Target, the divalent cation tolerance protein CutA from Flavobacteriaceae: MVLVHIICNSSEQATRIVDFLIEERLMLNALVSDKLLYKQRRNDEKESFEQTLIMGTTKALLFTKINERIQRKFIKNPPLIYAMPIIYMDEKQSKNLRKKTEKA

Starting antibody Fv: VH: EVQLVQSGAEVKKPGASVKVSCKASGYKFLHYQLHWVRQAPGQGLEWIGGISPVFGTAKYRQKFQGRVTMTADTSTSTVYMELSSLRSEDTAVYYCARFYPHDSDPDDDDDTGVWGQGTLVTVSS VL: DVQVTQSPSSLSASVGDRVTITCRSSQSVTDRNGINLLSWYLHKPGKAPQLLIYEASSRASGVPDRFSGSGSGTDFTLTISSLQPEDFATYYCMQDFNSIPTFGQGTKVEIK

Backbone model:
């Protein structure tokens, strides 16, 4: 099981991605956090952006498919996507996630 | 076809309020922000504020903070802008607009900006 | 707030002329992926504004090839390569960095 983070360029992008992933059964559920400060260095200058974060759980084997589908859909302005392993998950929650997401 | 259809012209007295509606059709209402822009006679375009229908949250230009309220009704795909404590300088044509979404697929039919037809609000004694 | 300033405020031109309008922002309007969040609009009295250029240089659907946009960061240009009778209008740049739009003051293009 993994926790997937998707750092979206806008709340609009985040909404479209969440709806897509849930409809396709690639993710069970998601939390969306808006108005986040994102800082980066570009050309030796610090820049700040307002971004939207998606946090959702899914099967580890679905992550590659999620990344592929999203990168293919948002070629010009892709979000940042990464995943972290979930060390522990309640057995009932784990069974529910496996039942309600696409088989890998 | 993506469309934004606004309510009709209004005549108001100073100190009153006006509520303008903007009904969206032809796209997924919750996926896009809607904005309000006005043009007073002899003036340029001025952004008033915008709303995210999915979050029900709005941002307002500082000059309008405290006088403007934007709301969304997802059941009718309609956004409302209410401007209170009207003054003669609030006489303008008010537009609702969906701006170009910078994260669109190049082949998406929704990749162009869409504007409503405009609503004339006249504030006079 | 990000401010945008257009130049000139107005101009007179003849059909067939090349027209150049500039837009300068008070700070960079480039997003995390390098997309320039600057658009150009055409506005005629009694009509809603019409999008011409988005992302600094991309033409909107149905916009003629004579319209082109260029620039990045803080300095942007709209060029009309050969002015047509229907192009006499007021032109606006708009930035929407962090989803907080601001418009330039406008450039009125009049027939000479």
């Amino acid at each position: 099981m993994v926790l997937v983070h998707i750092i979206c360029n806008s709340s609009e992008q985040a909404t479209r991605i969440v709806d897509f992933l849930i409809e396709e059964r690639l993710m069970l559920n998601a939390l969306v956090s808006d108005k986040l400060l994102y800082k980066q260095r570009r050309n030796d200058e610090k820049e700040s952006f307002e971004q939207t974060l998606i946090m959702g759980t899914t099967k580890a084997l679905l992550f590659t498919k999620i990344n592929e589908r999203i990168q293919r859909k948002f070629i010009k302005n892709p979000p940042l996507i990464y995943a972290m392993p979930i060390i522990y998950m309640d057995e009932k929650q784990s069974k529910n996630l496996r039942k309600k997401t696409e088989k890998a | 076809e993506v469309q934004l259809v606004q309510s009709g012209a209004e005549v108001k007295k100073p100190g009153a309020s006006v509520k303008v509606s903007c009904k969206a059709s032809g796209y997924k209402f919750l996926h896009y922000q809607l904005h309000w822009v006005r043009q007073a006679p002899g003036q340029g375009l001025e952004w008033i504020g915008g709303i995210s229908p999915v979050f029900g949250t709005a941002k307002y230009r500082q000059k309008f903070q405290g006088r403007v309220t934007m709301t969304a009704d997802t059941s009718t795909s309609t956004v409302y802008m209410e401007l209170s404590s009207l003054r003669s300088e609030d006489t303008a044509v008010y537009y609702c607009a969906r701006f170009y979404p910078h994260d669109s697929d190049p082949d998406d039919d929704d990749d162009t900006g869409v504007w409503g037809q405009g609503t004339l609000v006249t504030v006079s004694s | 707030d990000v401010q945008v300033t257009q130049s000139p405020s107005s101009l007179s031109a003849s059909v067939g002329d090349r027209v150049t309008i500039t837009c300068r922002s008070s700070q960079s309007v480039t997003d995390r992926n390098g997309i320039n969040l600057l658009s150009w609009y055409l506005h005629k009295p009694g009509k809603a504004p019409q999008l011409l250029i988005y992302e600094a240089s991309s033409r909107a659907s149905g916009v003629p090839d004579r319209f082109s946009g260029s620039g990045s960061g803080t300095d942007f240009t709209l060029t009309i390569s050969s002015l047509q009778p229907e192009d006499f209008a007021t032109y606006y740049c708009m930035q929407d960095f962090n989803s907080i739009p601001t418009f330039g003051q406008g450039t009125k293009v009049e027939i000479k």

The site comprised a helix bearing target Ser11 to Asp19, strands carrying Val32, Tyr38, Phe49 and Glu50, and a loop around Lys76 and Asn77. The heavy chain covered the helix, while light-chain CDR-L1 reached between the strands and the loop. Numbering is sequential along each chain. All structures and binding outcomes were computed, not measured.

## Candidate 1

Heavy-chain Y100F with light-chain D31S+F97H was predicted to bind as well as the starting design, which remained the template (the best design so far). Phe100 lacked the hydroxyl that had bonded to target Lys76, and Ser31 lost a hydrogen bond to target Asn77, while His97 still lay against target Phe49. The lost bonds appeared dispensable in this combination.

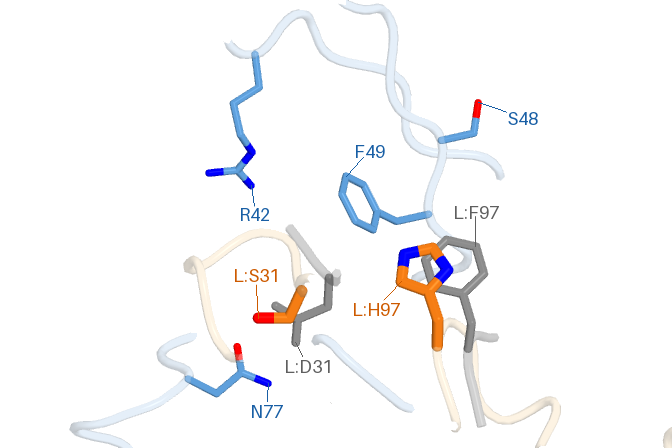
Light-chain D31S+F97H near target Arg42, Phe49 and Asn77, with old side chains gray, new ones orange and target residues blue. Only one of the repeated predictions is pictured each time, with dashes for its possible hydrogen bonds; the text goes by what most predictions agree on, which may be fewer bonds.

## Candidate 2

Heavy-chain D103Y with light-chain I35W left predicted potency about the same. Tyr103 gave up a salt bridge to target Arg16 and a hydrogen bond to the Gln13 backbone. The larger Trp35 reached target Lys76 and bonded to its backbone, so gains may have offset losses. Neither mutation was kept.

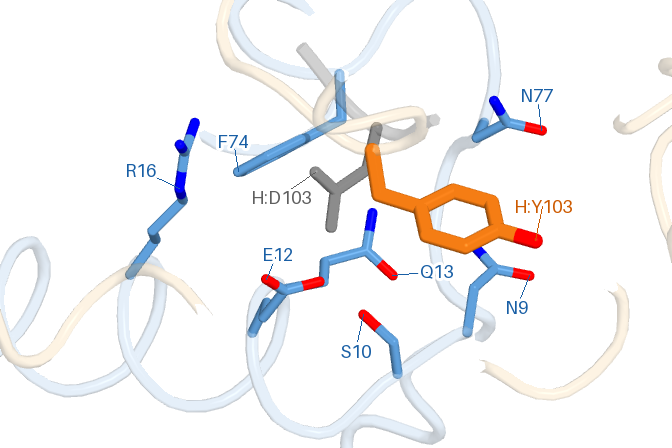
Heavy-chain D103Y near target Gln13, Arg16 and Phe74.

## Candidate 3

With heavy-chain Y32F, modelled engagement persisted essentially unchanged. Either ring only grazed target Glu12 and Arg16, suggesting that the hydroxyl contributed little. The template kept tyrosine.

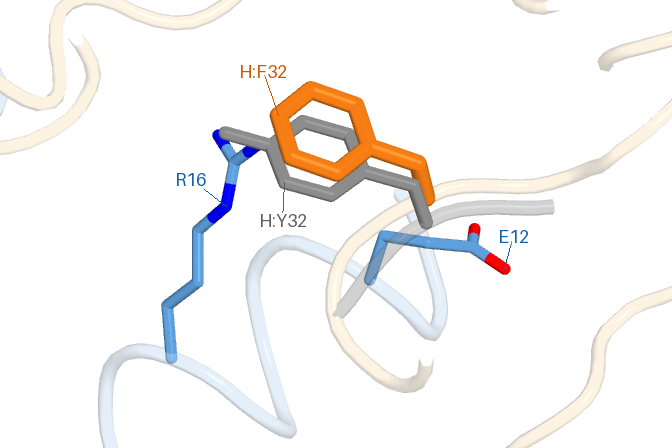
Heavy-chain Y32F beside target Glu12 and Arg16.

## Candidate 4

The binder with heavy-chain L30T matched the template in predicted binding and was set aside. Leucine and the smaller, polar threonine both sat at the rim, in marginal contact with target Thr15.

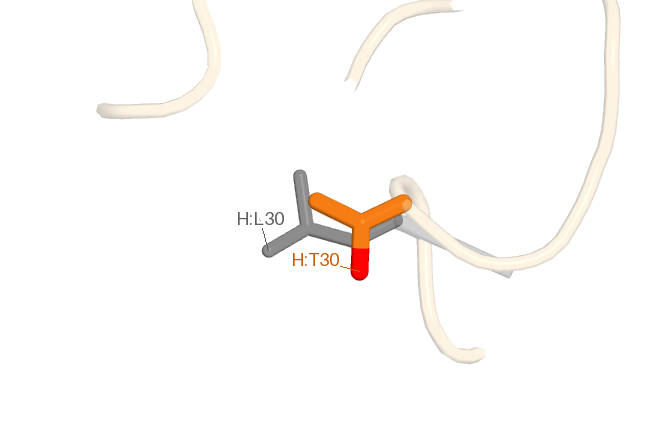
Heavy-chain L30T, with no target residue close enough to be drawn.

## Candidate 5

Carrying light-chain R32Y+E55Q+N98R, the binder was expected to bind as before. Tyr32 stayed against target Tyr38 and Phe49 but lost arginine's hydrogen bonds to Ile7 and Gln51. Neutral Gln55 forfeited the salt bridge to target Lys76, and Arg98 bonded to the backbone of target Ser48 instead of Glu50. A new salt bridge between heavy-chain Lys28 and target Glu23 may have compensated. The template was unchanged.

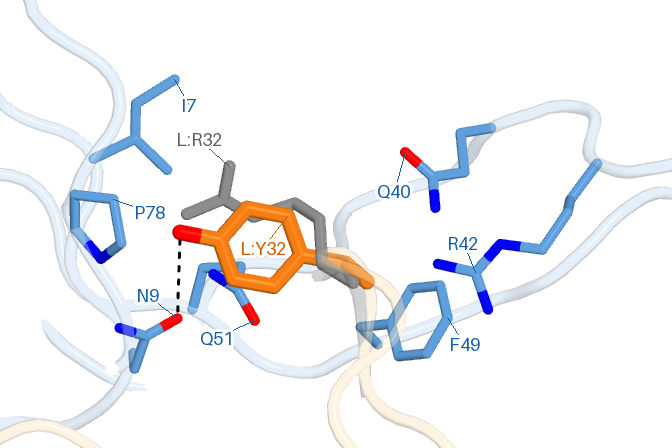
Light-chain R32Y among target Ile7, Asn9, Phe49 and Gln51.

## Candidate 6

Next to the template, the heavy-chain L30N+V54S variant was predicted to bind better. Asn30 remained peripheral, and Ser54 rested against target Thr15 as valine had. Nearby, heavy-chain His31 gained a backbone hydrogen bond to target Arg16. Polar side chains may suit the edge around the Thr15 hydroxyl, although the direct contacts did not explain the gain. Both mutations entered the template.

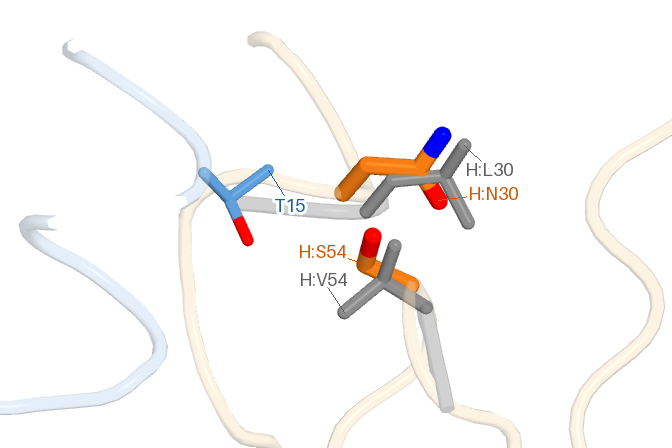
Heavy-chain L30N+V54S around target Thr15.

## Candidate 7

Heavy-chain Q33D rendered the binder more potent in the prediction and was carried forward. Glutamine had hydrogen-bonded to target Glu12; aspartate made a backbone bond instead and brought a like charge close, which is normally unfavorable. The benefit may have been indirect: heavy-chain His31 and Phe55 settled against target Asp19 and Asp34, respectively, and heavy-chain His102 gained a backbone bond to target Asn77.

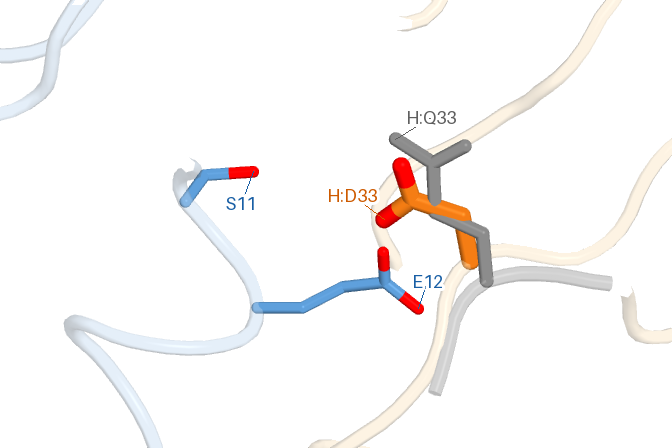
Heavy-chain Q33D beside target Ser11 and Glu12.

## Candidate 8

With heavy-chain S104G+P106V and light-chain R32M, computed engagement held steady. Gly104 lost serine's hydrogen bonds to target Phe74 and Lys76, while Val106 added a backbone bond to target Lys73. Met32 made none of arginine's hydrogen bonds but still lay along target Tyr38, Phe49 and Gln51, suggesting that nonpolar contact supplied much of that position's value. The template stood.

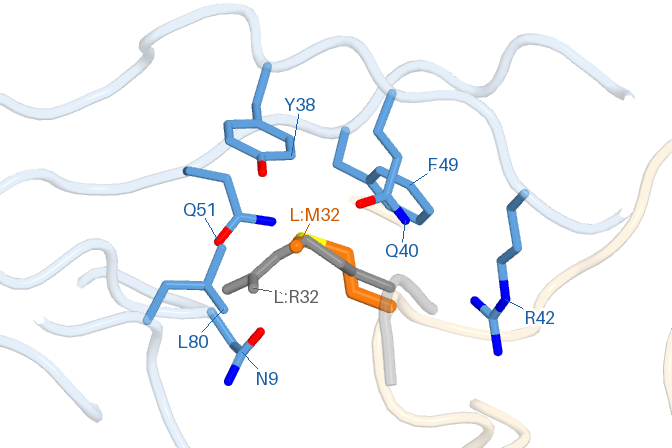
Light-chain R32M among target Tyr38, Phe49, Gln51 and Leu80.

## Candidate 9

Given heavy-chain F55L and light-chain D31N+I100R, the binder was expected to bind more readily. Where isoleucine had made no lasting contact, Arg100 formed a salt bridge with target Glu50. Leu55 preserved the contacts with target Ser11, Val32 and Asp34, and neighboring heavy-chain Thr57 and Ala58 gained hydrogen bonds to target Asp34 and Lys35. Asn31 kept its bond to target Asn77 but lost the backbone bond to Arg42. The new charge pair was a plausible contributor, though it was not tested alone. All three mutations joined the template.

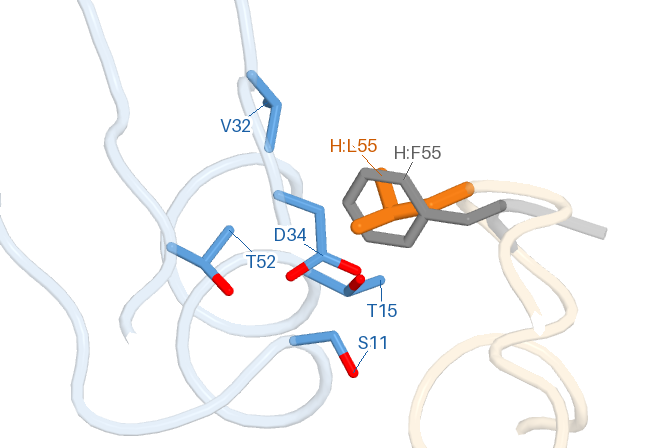
Heavy-chain F55L near target Ser11, Val32 and Asp34.

## Candidate 10

The binder with light-chain R32Y+I35V underperformed the template in predicted binding and was dropped. Tyr32 lost hydrogen bonds to target Ile7 and Gln51 and contact with Tyr38 and Leu80, while the shorter Val35 no longer reached target Lys76. Because R32Y had been tolerated in candidate 5, the loss may have reflected Val35, the pairing or the altered template.

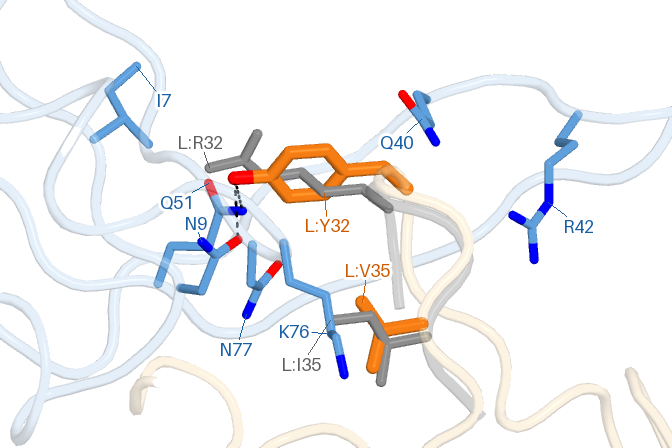
Light-chain R32Y+I35V near target Ile7, Gln51, Lys76 and Asn77.

## Candidate 11

Compared with the template, heavy-chain N30L with light-chain N33D was predicted to bind worse. Asp33 gained a hydrogen bond to target Asn9 but lost those to Asn77 and the Pro78 backbone. Unlike an amide, a carboxylate cannot donate to a backbone carbonyl, which may explain the decline. Leu30 remained peripheral, but it undid part of candidate 6 and could have contributed. Neither mutation was retained.

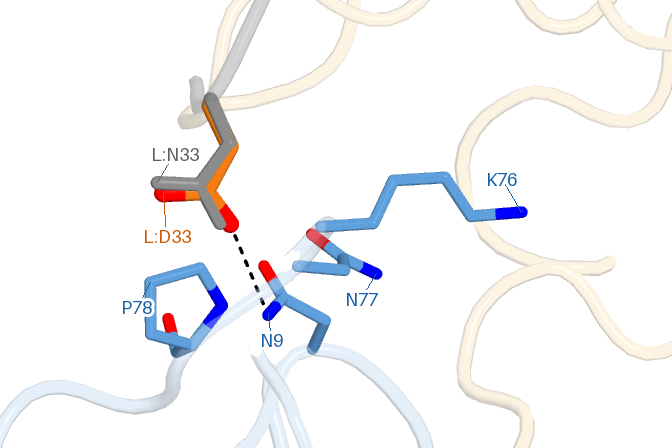
Light-chain N33D beside target Asn9, Asn77 and Pro78.

## Candidate 12

Heavy-chain S52T+D103E with light-chain I35Y lowered predicted potency and was discarded. Thr52 bonded to target Ser11, but heavy-chain Asp33 and Ser54 lost their bonds to target Ser11 and Thr15. The longer Glu103 lost hydrogen bonds to target Arg16 and Asn77 and contact with Phe74, whereas Tyr35 kept isoleucine's contacts. The pattern suggested, without isolating a cause, that the larger heavy-chain residues disturbed a polar network.

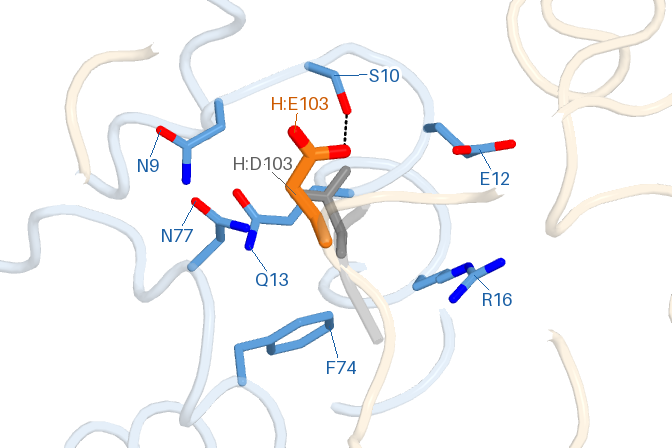
Heavy-chain D103E among target Ser10, Gln13, Arg16, Phe74 and Asn77.

## Candidate 13

Modelled engagement by the heavy-chain N30T+S52H variant stayed level, and the template was retained. Thr30 gained a backbone bond to target Thr15, and His52, reaching farther than serine, bonded to target Ser11 and Thr15. Heavy-chain Asp33 and Ser54 lost their bonds to those same residues, so the new contacts apparently just replaced old ones.

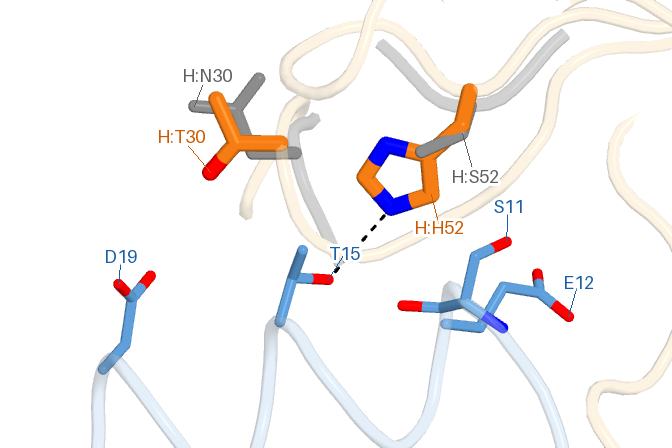
Heavy-chain N30T+S52H near target Ser11, Glu12 and Thr15.

## Candidate 14

The binder with heavy-chain D108S and light-chain P101G was predicted to outbind the template and replaced it. Asp108 had only brushed target Arg16, and neither new residue made a lasting target contact. Target Asn77 exchanged its hydrogen bond with heavy-chain Asp103 for a backbone bond with heavy-chain His102. These contacts did not explain the gain; reduced charge in the acidic CDR-H3 or greater CDR-L3 flexibility may have helped.

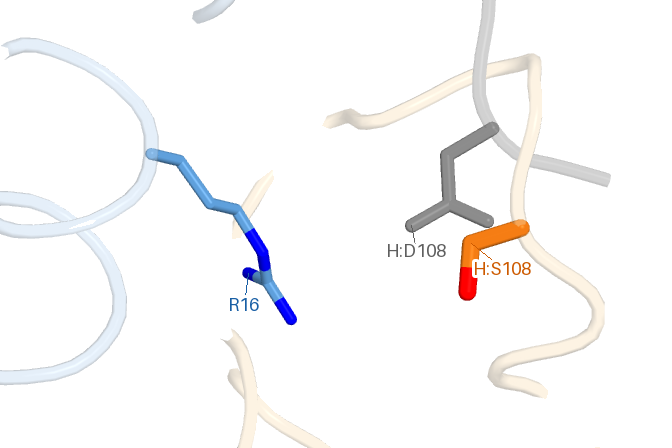
Heavy-chain D108S near target Arg16.

## The resulting design

Candidate 14 was the best overall, with far better predicted binding than the start. It carried heavy-chain L30N+Q33D+V54S+F55L+D108S and light-chain D31N+I100R+P101G.

Final sequence: VH: EVQLVQSGAEVKKPGASVKVSCKASGYKFNHYDLHWVRQAPGQGLEWIGGISPSLGTAKYRQKFQGRVTMTADTSTSTVYMELSSLRSEDTAVYYCARFYPHDSDPDSDDDTGVWGQGTLVTVSS VL: DVQVTQSPSSLSASVGDRVTITCRSSQSVTNRNGINLLSWYLHKPGKAPQLLIYEASSRASGVPDRFSGSGSGTDFTLTISSLQPEDFATYYCMQDFNSRGTFGQGTKVEIK

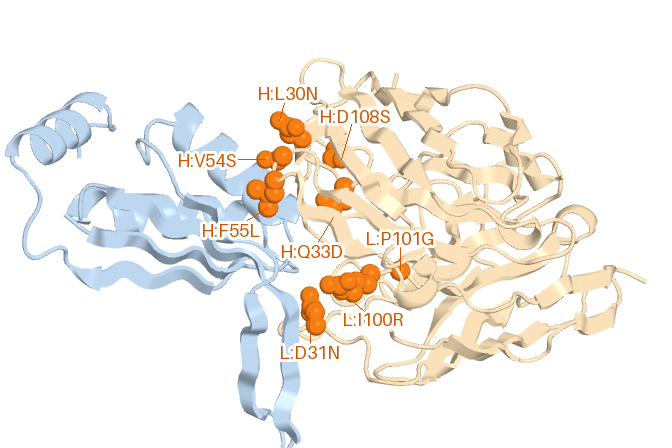
The final complex, with the target pale blue, the binder pale orange and side chains that differ from the start as orange spheres.

Along the target helix, the predictions favored compact polar heavy-chain residues: His31 at target Arg16 and Asp19, Asp33 at Ser11 and Glu12, Ser54 at Thr15, and Asp103 opposite Arg16. Beside target Val32, hydrophobic heavy-chain Leu55 sufficed without an aromatic ring.

On the strands and loop, they favored complementary charges, with heavy-chain Lys59 and light-chain Arg100 at target Glu50, and light-chain Glu55 at target Lys76. Target Phe49 was covered by a long side chain at light-chain position 32 and a ring at 97, while the amides of light-chain Asn31 and Asn33 engaged the target's Asn77 loop.

The predictions disfavored combinations that put an acid at light-chain 33, paired light-chain Tyr32 with a shorter residue at 35, or enlarged heavy-chain 52 and 103 together with light-chain 35. Added hydrogen bonds at heavy-chain 52 brought no predicted gain when neighboring bonds were lost.